# Reshaping an antibody against holo-[acyl-carrier-protein] synthase

The target is holo-[acyl-carrier-protein] synthase from Clostridia, an enzyme that attaches a phosphopantetheine arm to acyl carrier protein. The site is mostly helical and mixes hydrophobic, polar and charged side chains.

Target sequence: MIIGVGVDTVEISRIEQSIQIEHFIHSVFTEGEIKNEHGNRAEYYATRFACKEAVFKALNRKLDFRTIETLNHEDGSPYVVNRYDVKNILISITTEAGLATAFCVIEN

Starting antibody Fv: VH: QVQLQQPGAELVKPGASVKLSCKASGYNFDDHFMNWVKQRPGQGLEWIGNVYPDFDIINYNEKFKNKATLTVDTSSSTAYMQLSSLTSDDSAFYYCVRGGEDNPTYWGQGTLVTVSA VL: EIVMTQAAPSVPVTPGESVSISCRSSKSYVDSDAINYINWFLQRPGQSPQLLIYRVSNRASGVPDRFSGSGSETAFTLRTSRVEAEDVGVYYCMQLDHSPVTFGSGTKLELK

Predicted starting complex, target first:
């Protein structure tokens, strides 16, 4: 049963400015997400930021950003490490026209 | 010229709340961390938490999560910290600090909160 | 939580002496990313803290070149050559690689 949905869009350029501050990266992203960095740096972190916001919206509460960890399966698809009392957390991400968008569905 | 202006003192009663302000000028308020630091008279420094205003990212030291509430008003470039359920242990200087991660770092002059009956 | 230990609560000095102040972290920074955020602050009597050294070894703007920082892994050192009267105060180390940000307990530099 779907118990939550969330969507978030962020401008990649805003993230690009913020990630010039090394402390921003370490304050928002987990060590695993930093080690998982790939592709265009600003796009990578923008999609992960959008994922965290989408998860917050789907849970209907704001948590510490580092409590939400997003990684990739071997096939390259993104996922959220499920540390919550729910059955499934499903995500999808995309970038277009300078925006990063993430969508989250929570099932119980 | 970066400036962080804090009120000099606040006298409050036990059990009450107080909202401390830190008005920033001379830089882009939205894209820098604003930190809060506690120092009891004659004692060391404790980090309370910070805010990154652009994304409204708030981090708390677990010790202060139920004591302090951090907010910002980007239209006035002002950071706020509300301290709740005050006790004598809350009597201290409270500094706002822009940065701390890199040069330069700027400290306000601090607000002395005194909790007395 | 990372505990920052400054073993010496005070260091008495004679003006003109060279002095070192030590700070030790409960977690090694060798296993971290390339950049470590170990900072040093001086709090002179009646003043707010002032940044002296950032990221282990970089001297902040306006800080005299007699101040230097060094260290790696868990052990970090602030040095000042030829201590002056204005150097009196409490020296704090700080880490901000890991939440929560933590300070050392402070080392008071005082004239004999």
């Amino acid at each position: 049963m779907i118990i939550g949905v969330g969507v978030d869009t962020v401008e990649i350029s805003r993230i690009e400015q913020s990630i010039q501050i090394e402390h921003f990266i370490h304050s928002v992203f987990t060590e695993g997400e930093i080690k998982n960095e790939h592709g265009n740096r600003a796009e990578y972190y923008a999609t992960r930021f959008a994922c965290k916001e989408a998860v917050f919206k789907a849970l209907n509460r704001k948590l510490d950003f580092r409590t939400i960890e997003t990684l990739n399966h071997e096939d390259g698809s993104p996922y959220v490490v499920n540390r919550y009392d729910v059955k499934n957390i499903l995500i999808s991400i995309t970038t277009e026209a300078g925006l990063a968008t993430a969508f989250c569905v929570i099932e119980n | 010229q970066v400036q962080l202006q804090q009120p000099g003192a606040e006298l409050v009663k036990p059990g009450a709340s107080v909202k401390l302000s830190c008005k920033a000028s001379g830089y882009n308020f939205d894209d820098h961390f604003m930190n809060w630091v506690k120092q009891r008279p004659g004692q060391g420094l404790e980090w309370i938490g910070n805010v990154y205003p652009d994304f409204d990212i708030i981090n708390y030291n677990e010790k202060f999560k139920n004591k302090a509430t951090l907010t910002v008003d980007t239209s006035s470039s002002t950071a706020y910290m509300q301290l709740s359920s005050l006790t004598s242990d809350d009597s201290a200087f409270y500094y706002c600090v822009r940065g701390g991660e890199d040069n330069p770092t700027y400290w306000g002059q601090g607000t002395l909160v005194t909790v007395s009956a | 939580e990372i505990v920052m230990t400054q073993a010496a609560p005070s260091v008495p000095v004679t003006p003109g002496e060279s002095v070192s102040i030590s700070c030790r972290s409960s977690k090694s920074y060798v296993d971290s990313d390339a950049i470590n955020y170990i900072n040093w602050f001086l709090q002179r009597p009646g003043q707010s803290p002032q940044l002296l050294i950032y990221r282990v070894s970089n001297r902040a703007s306006g800080v005299p070149d007699r101040f230097s920082g060094s260290g790696s892994e868990t052990a970090f050192t602030l040095r000042t050559s030829r201590v002056e009267a204005e150097d009196v105060g409490v020296y704090y180390c700080m880490q901000l690689d890991h939440s929560p940000v933590t300070f050392g307990s402070g080392t008071k530099l005082e004239l004999k």

Every structure and binding effect here comes from a computer model, not from measurement. Antibody residues are marked HC (heavy chain) or LC (light chain), and numbering runs sequentially along each chain, not by an antibody scheme. Each mutant is made from and compared with the best design so far, and its mutations are kept only if it comes out ahead.

## CDR-H2 and neighbouring loops

What does HC D31E/D54E/I57E do to the starting design?

Prediction: The modelled interface deteriorates sharply, and no reliable pose emerges. Beforehand, HC D31 grazes target I21, HC D54 forms a salt bridge with target R14, and HC I57 sits against target F24, V28 and F65. Putting a charge into that hydrophobic patch is a plausible cause, though it is not tested alone.

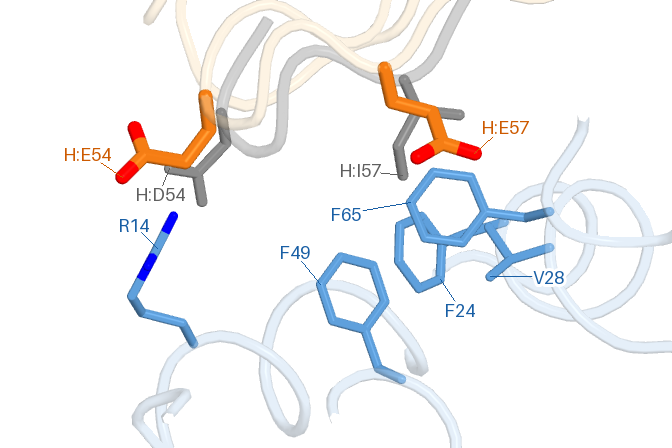
HC I57E/D54E laid onto the earlier pose near target R14, F24, V28, F49 and F65, with old side chains gray, new ones orange and target residues blue. Here and below, any dashes link polar atoms that lie close in one sampled model; the text goes by what most predictions agree on, which may be fewer bonds.

How does HC D54E fare with LC D31Y?

Prediction: It comes out about level. The longer HC E54 keeps the salt bridge to target R14 but loses the backbone hydrogen bond. In CDR-L1, LC Y31 reaches target H26, whereas the aspartate has no steady partner.

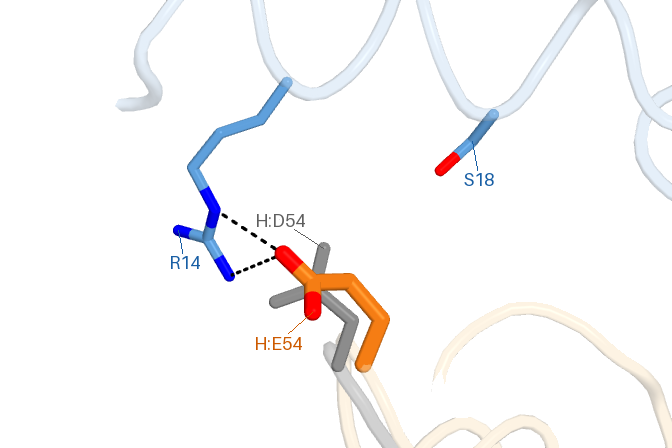
HC D54E beside target R14 and S18.

What if HC D54E is paired with LC H98G?

Prediction: The modelled interface is essentially unchanged. HC E54 retains both the salt bridge and the backbone hydrogen bond to target R14, so either acid seems to suit. LC position 98, in CDR-L3, has no lasting contact before or after.

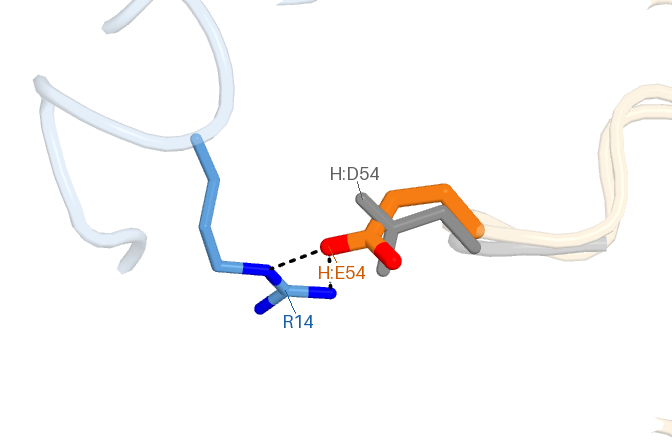
HC D54E with target R14.

What follows from HC D56G/E101R?

Prediction: This mutant is far less likely to bind, by the model. Originally HC D56 brushes target K62 and HC E101, in CDR-H3, rests on target H23. The mutant cannot be placed with confidence, and those modest contacts do not explain so large a loss.

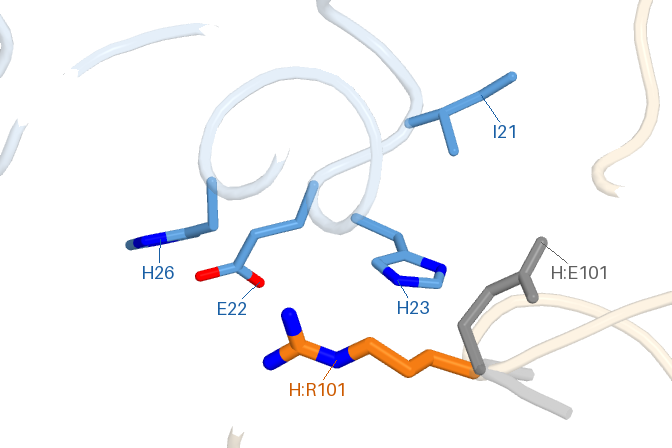
HC E101R near target I21, E22, H23 and H26.

How does the interface respond to HC F55H/I57M?

Prediction: The predicted effect is strongly negative, with no dependable pose. The HC F55 ring lies against target R14, I15, F24 and F49, next to the patch under HC I57. A smaller, more polar histidine probably fills this space poorly, although the flexible methionine may contribute.

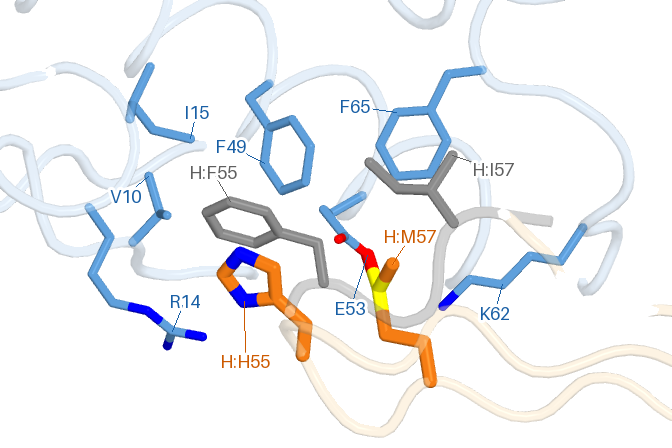
HC F55H/I57M among target V10, R14, I15, F49, E53, K62 and F65.

## Around target E22 and H23

What happens with HC F33K and LC Y37R/L96Y?

Prediction: The mutant falls far behind, and its placement is uncertain. In the starting design, HC F33 covers target H23, F24 and S27, LC Y37 meets target E22, and LC L96 meets target H23. Trading two rings for charges may remove useful packing, while the new tyrosine could crowd the site.

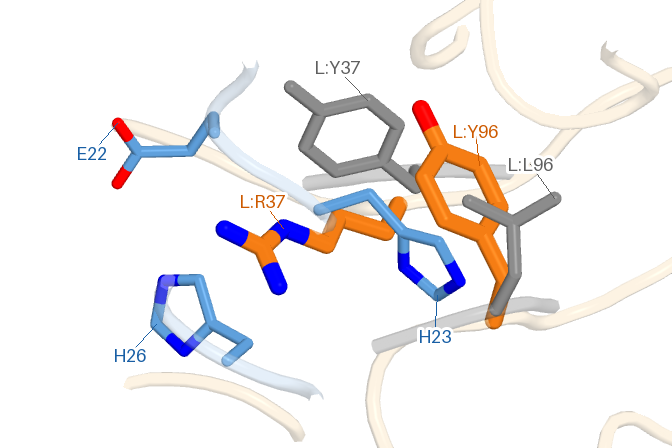
LC Y37R/L96Y laid onto the earlier pose beside target E22, H23 and H26.

And with HC F33Q/N50L?

Prediction: Binding becomes much less likely, by the model, which finds no convincing pose. HC N50 only skims target H23, so losing the broad contact of the HC F33 ring in CDR-H1 is the likelier cause. The leucine cannot be ruled out.

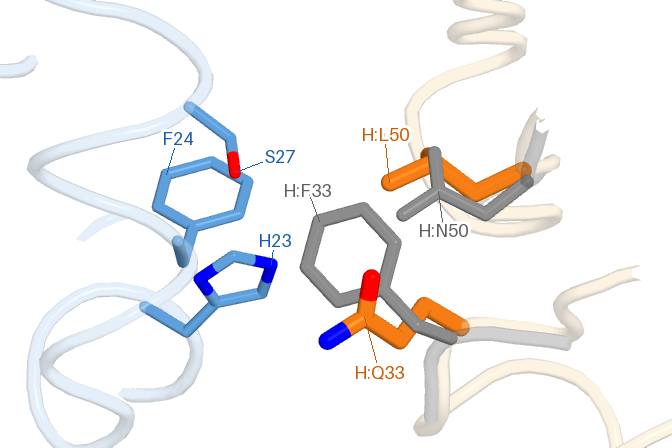
HC F33Q/N50L laid onto the earlier pose near target H23, F24 and S27.

Where does HC D54Q with LC Y37H land?

Prediction: It comes out behind, without a trustworthy pose. Neutral glutamine cannot reproduce the salt bridge from HC D54 to target R14, and histidine offers less surface than LC Y37 for packing on target E22. Either could account for the decline.

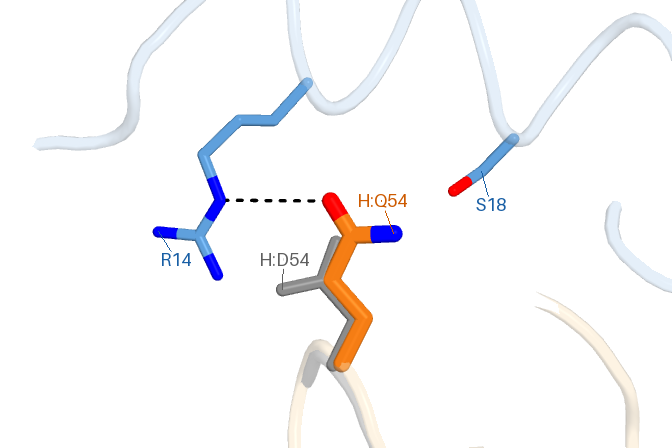
HC D54Q beside target R14 and S18.

What is the effect of HC G99E/E101K?

Prediction: The modelled interface improves, and both mutations are carried forward. Where glycine has no steady contact, HC E99 lies against target H23 and hydrogen-bonds to it. HC position 101 shifts from target H23 to I21, and HC F33 also lets go of that histidine. Giving the imidazole a polar partner may be the gain, but the two mutations are not separated.

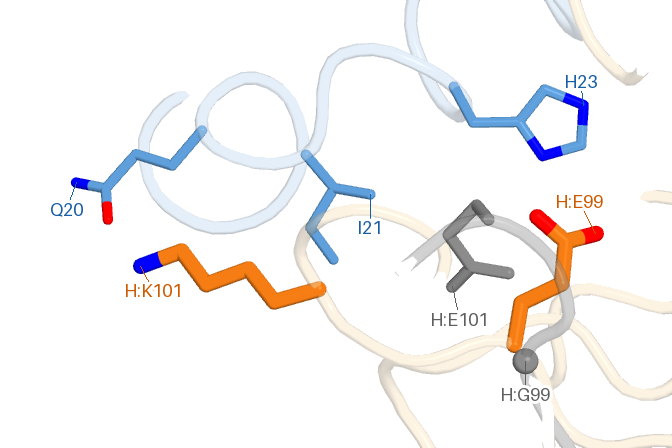
HC E101K/G99E near target Q20, I21 and H23, with the old binder laid onto the new pose.

What comes of HC D54E with LC Y37L/H98G?

Prediction: The predicted effect is positive, making this the best design so far. LC L37 touches target H23 as well as E22, HC E54 preserves the bonds to target R14, and LC G98 gives up a faint contact with target E31. Elsewhere, LC K27 gains a salt bridge to target E31 and LC I35 meets target E22, while HC I57 leaves target V28. The other two mutations were neutral together earlier, which points to the leucine, although CDR-H3 has changed since.

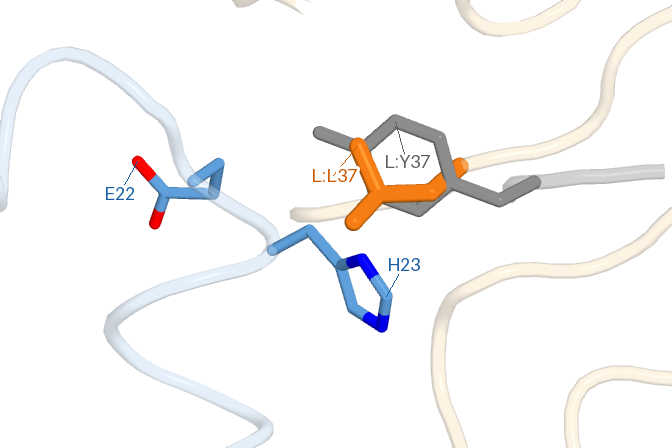
LC Y37L beside target E22 and H23.

How does HC H32Q with LC D31N compare?

Prediction: It is about as likely to bind, by the model. HC position 32 loosens its contact with target I21, and LC position 31 no longer grazes target K35. LC I35 leaves target E22 and LC L96 loses a backbone hydrogen bond to target H23, perhaps offset by LC Y29 meeting target E31.

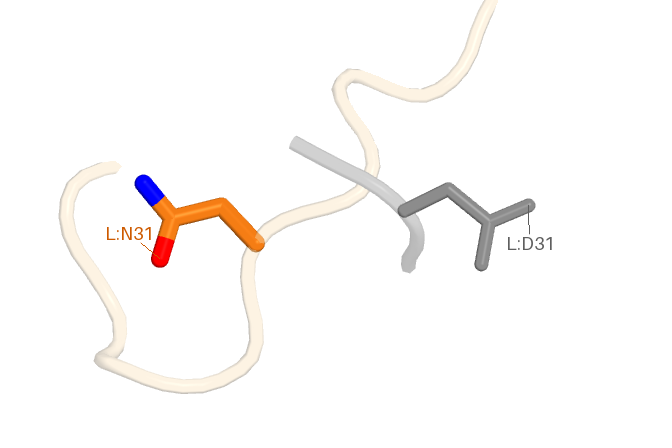
LC D31N, with the old binder laid onto the new pose and no target residue near enough to draw.

What about HC G100L with LC L37I?

Prediction: The modelled interface deteriorates greatly. HC G100 lightly touches target I21 and LC L37 meets target E22 and H23, yet neither replacement holds a steady contact. HC E99 stops packing on target H23, HC F33 and K101 move onto it, and the LC K27 salt bridge breaks. Bulk in place of glycine, or isoleucine's branch near the backbone, may displace the loops.

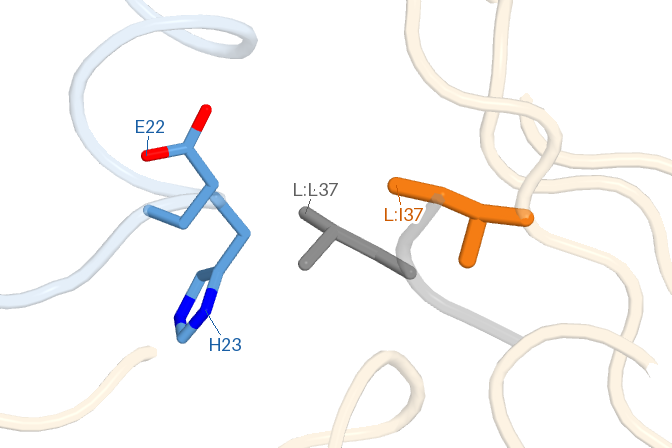
LC L37I with target E22 and H23.

How do HC I57M and LC L37R act together?

Prediction: The pair comes out far behind. HC M57 keeps target F24 and F65 and adds V28, but LC R37 holds only target E22. LC L96 loses its contacts with target H23, and LC D97 its backbone hydrogen bond to target H26. With the losses on the LC side, the long, charged arginine is the likelier cause.

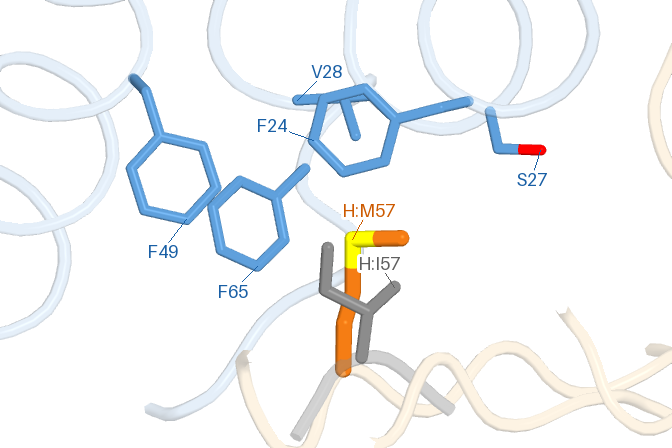
HC I57M among target F24, S27, V28, F49 and F65.

## The LC loops and CDR-H2

What does LC D31Y/R55D do?

Prediction: The mutant is more likely to bind, by the model, and both mutations are kept. LC Y31 lies against target I34 and K35, where aspartate only brushes the lysine, and a ring plausibly suits their hydrocarbon surfaces. LC I35 slips off target E22, and LC L96 loses its backbone hydrogen bond to target H23. LC position 55, in CDR-L2, has no steady contact either way, but LC D31Y appeared in a neutral mutant earlier, so the credit remains uncertain.

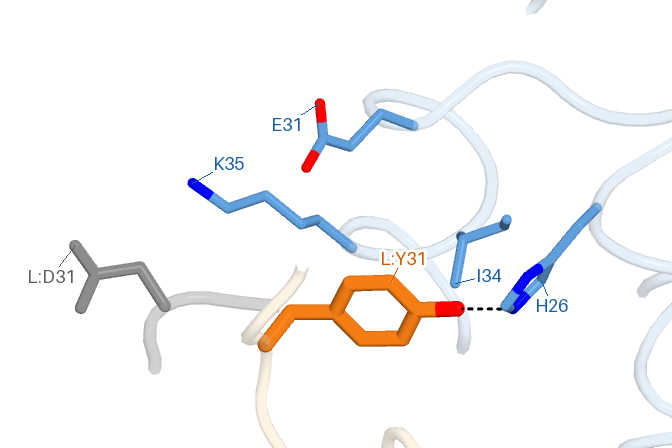
LC D31Y near target H26, E31, I34 and K35, with the old binder laid onto the new pose.

What is the result of HC E54F/E99L?

Prediction: The predicted effect is negative. HC F54 rests on target R14 without the salt bridge or backbone hydrogen bond, and HC L99 loses hold of target H23. HC D31 and Y52 form new bonds to target R14, apparently too little to compensate. At least one of the two mutated positions seems to prefer its acid.

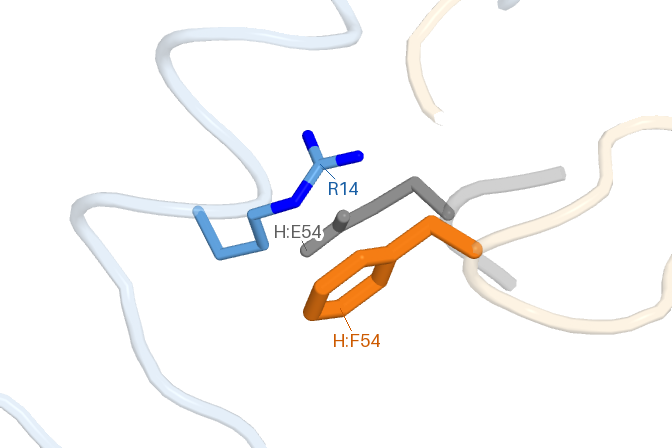
HC E54F beside target R14.

How does HC Y52F fare with LC D97Y?

Prediction: It comes out behind. Without its hydroxyl, HC F52 loses the hydrogen bond to target S18 and the contact with target I21, though it still lies against target S18 and F24. LC Y97 keeps the aspartate's packing and backbone hydrogen bond with target H26, while LC L37 leaves target H23. Either mutation could be responsible.

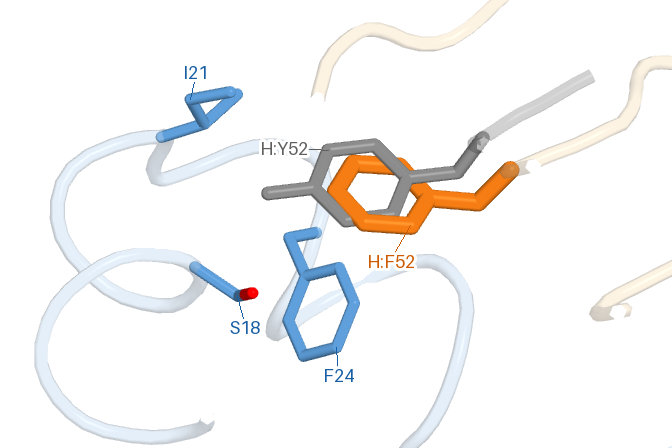
HC Y52F near target S18, I21 and F24.

What if HC Y52F comes with LC D55R/P100S?

Prediction: The predicted effect is roughly neutral. HC F52 sheds the same contacts, so the hydroxyl appears dispensable here, and neither LC position engages the target before or after. Gains elsewhere, including HC F55 on target V10 and HC F33 on target H23, may balance losses at LC Y31, L37 and D97.

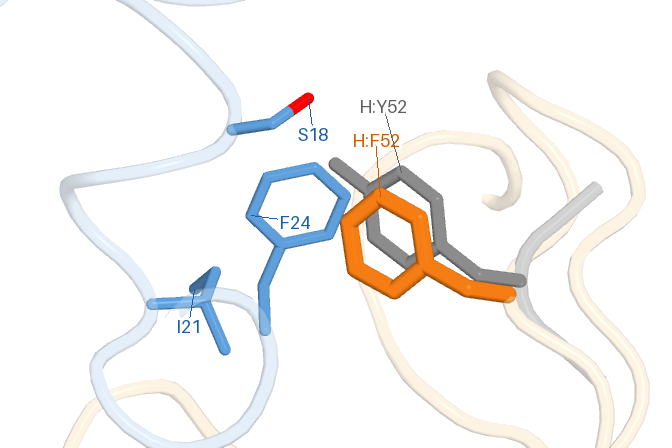
HC Y52F with target S18, I21 and F24.

Where does HC N50Y with LC Y31F land?

Prediction: It draws level with the best design so far. HC Y50 settles against target H23, which the asparagine only skims, and LC F31 keeps target I34 and K35 while adding E31. The extra contacts bring no predicted advantage.

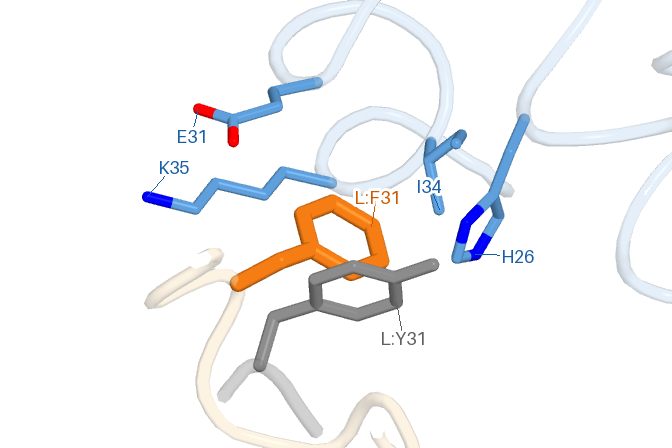
LC Y31F beside target H26, E31, I34 and K35.

## The whole interface

The best design overall carries HC D54E/G99E/E101K and LC D31Y/Y37L/R55D/H98G. It comes out far ahead of the start in the prediction, with a confidently modelled interface.

Final design: VH: QVQLQQPGAELVKPGASVKLSCKASGYNFDDHFMNWVKQRPGQGLEWIGNVYPEFDIINYNEKFKNKATLTVDTSSSTAYMQLSSLTSDDSAFYYCVREGKDNPTYWGQGTLVTVSA VL: EIVMTQAAPSVPVTPGESVSISCRSSKSYVYSDAINLINWFLQRPGQSPQLLIYDVSNRASGVPDRFSGSGSETAFTLRTSRVEAEDVGVYYCMQLDGSPVTFGSGTKLELK

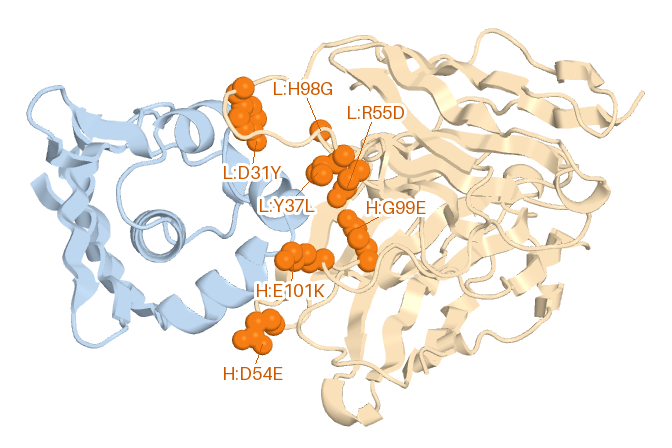
The final complex, with the target pale blue, the antibody pale orange and side chains that differ from the start as orange spheres.

The predictions favor a hydrophobic core around target F24, built from rings at HC 33, 52 and 55 and isoleucine at HC 57. Beside it, they favor either acid at HC 54 for target R14, and glutamate at HC 99 for target H23, accompanied by HC K101 against target Q20 and I21.

On the LC side, they favor leucine at LC 37 against target E22, H23 and H26, supported by LC L96 on target H23 and by LC Y29 and D97 on target H26. A ring at LC 31, apparently either tyrosine or phenylalanine, extends the interface to target I34 and K35.

The changes to avoid, inferred from mutations made in combination, are polar or charged replacements at HC 33, 55 and 57, removal of the acids at HC 54 and 99, bulk at HC 100, and arginine, histidine or isoleucine at LC 37.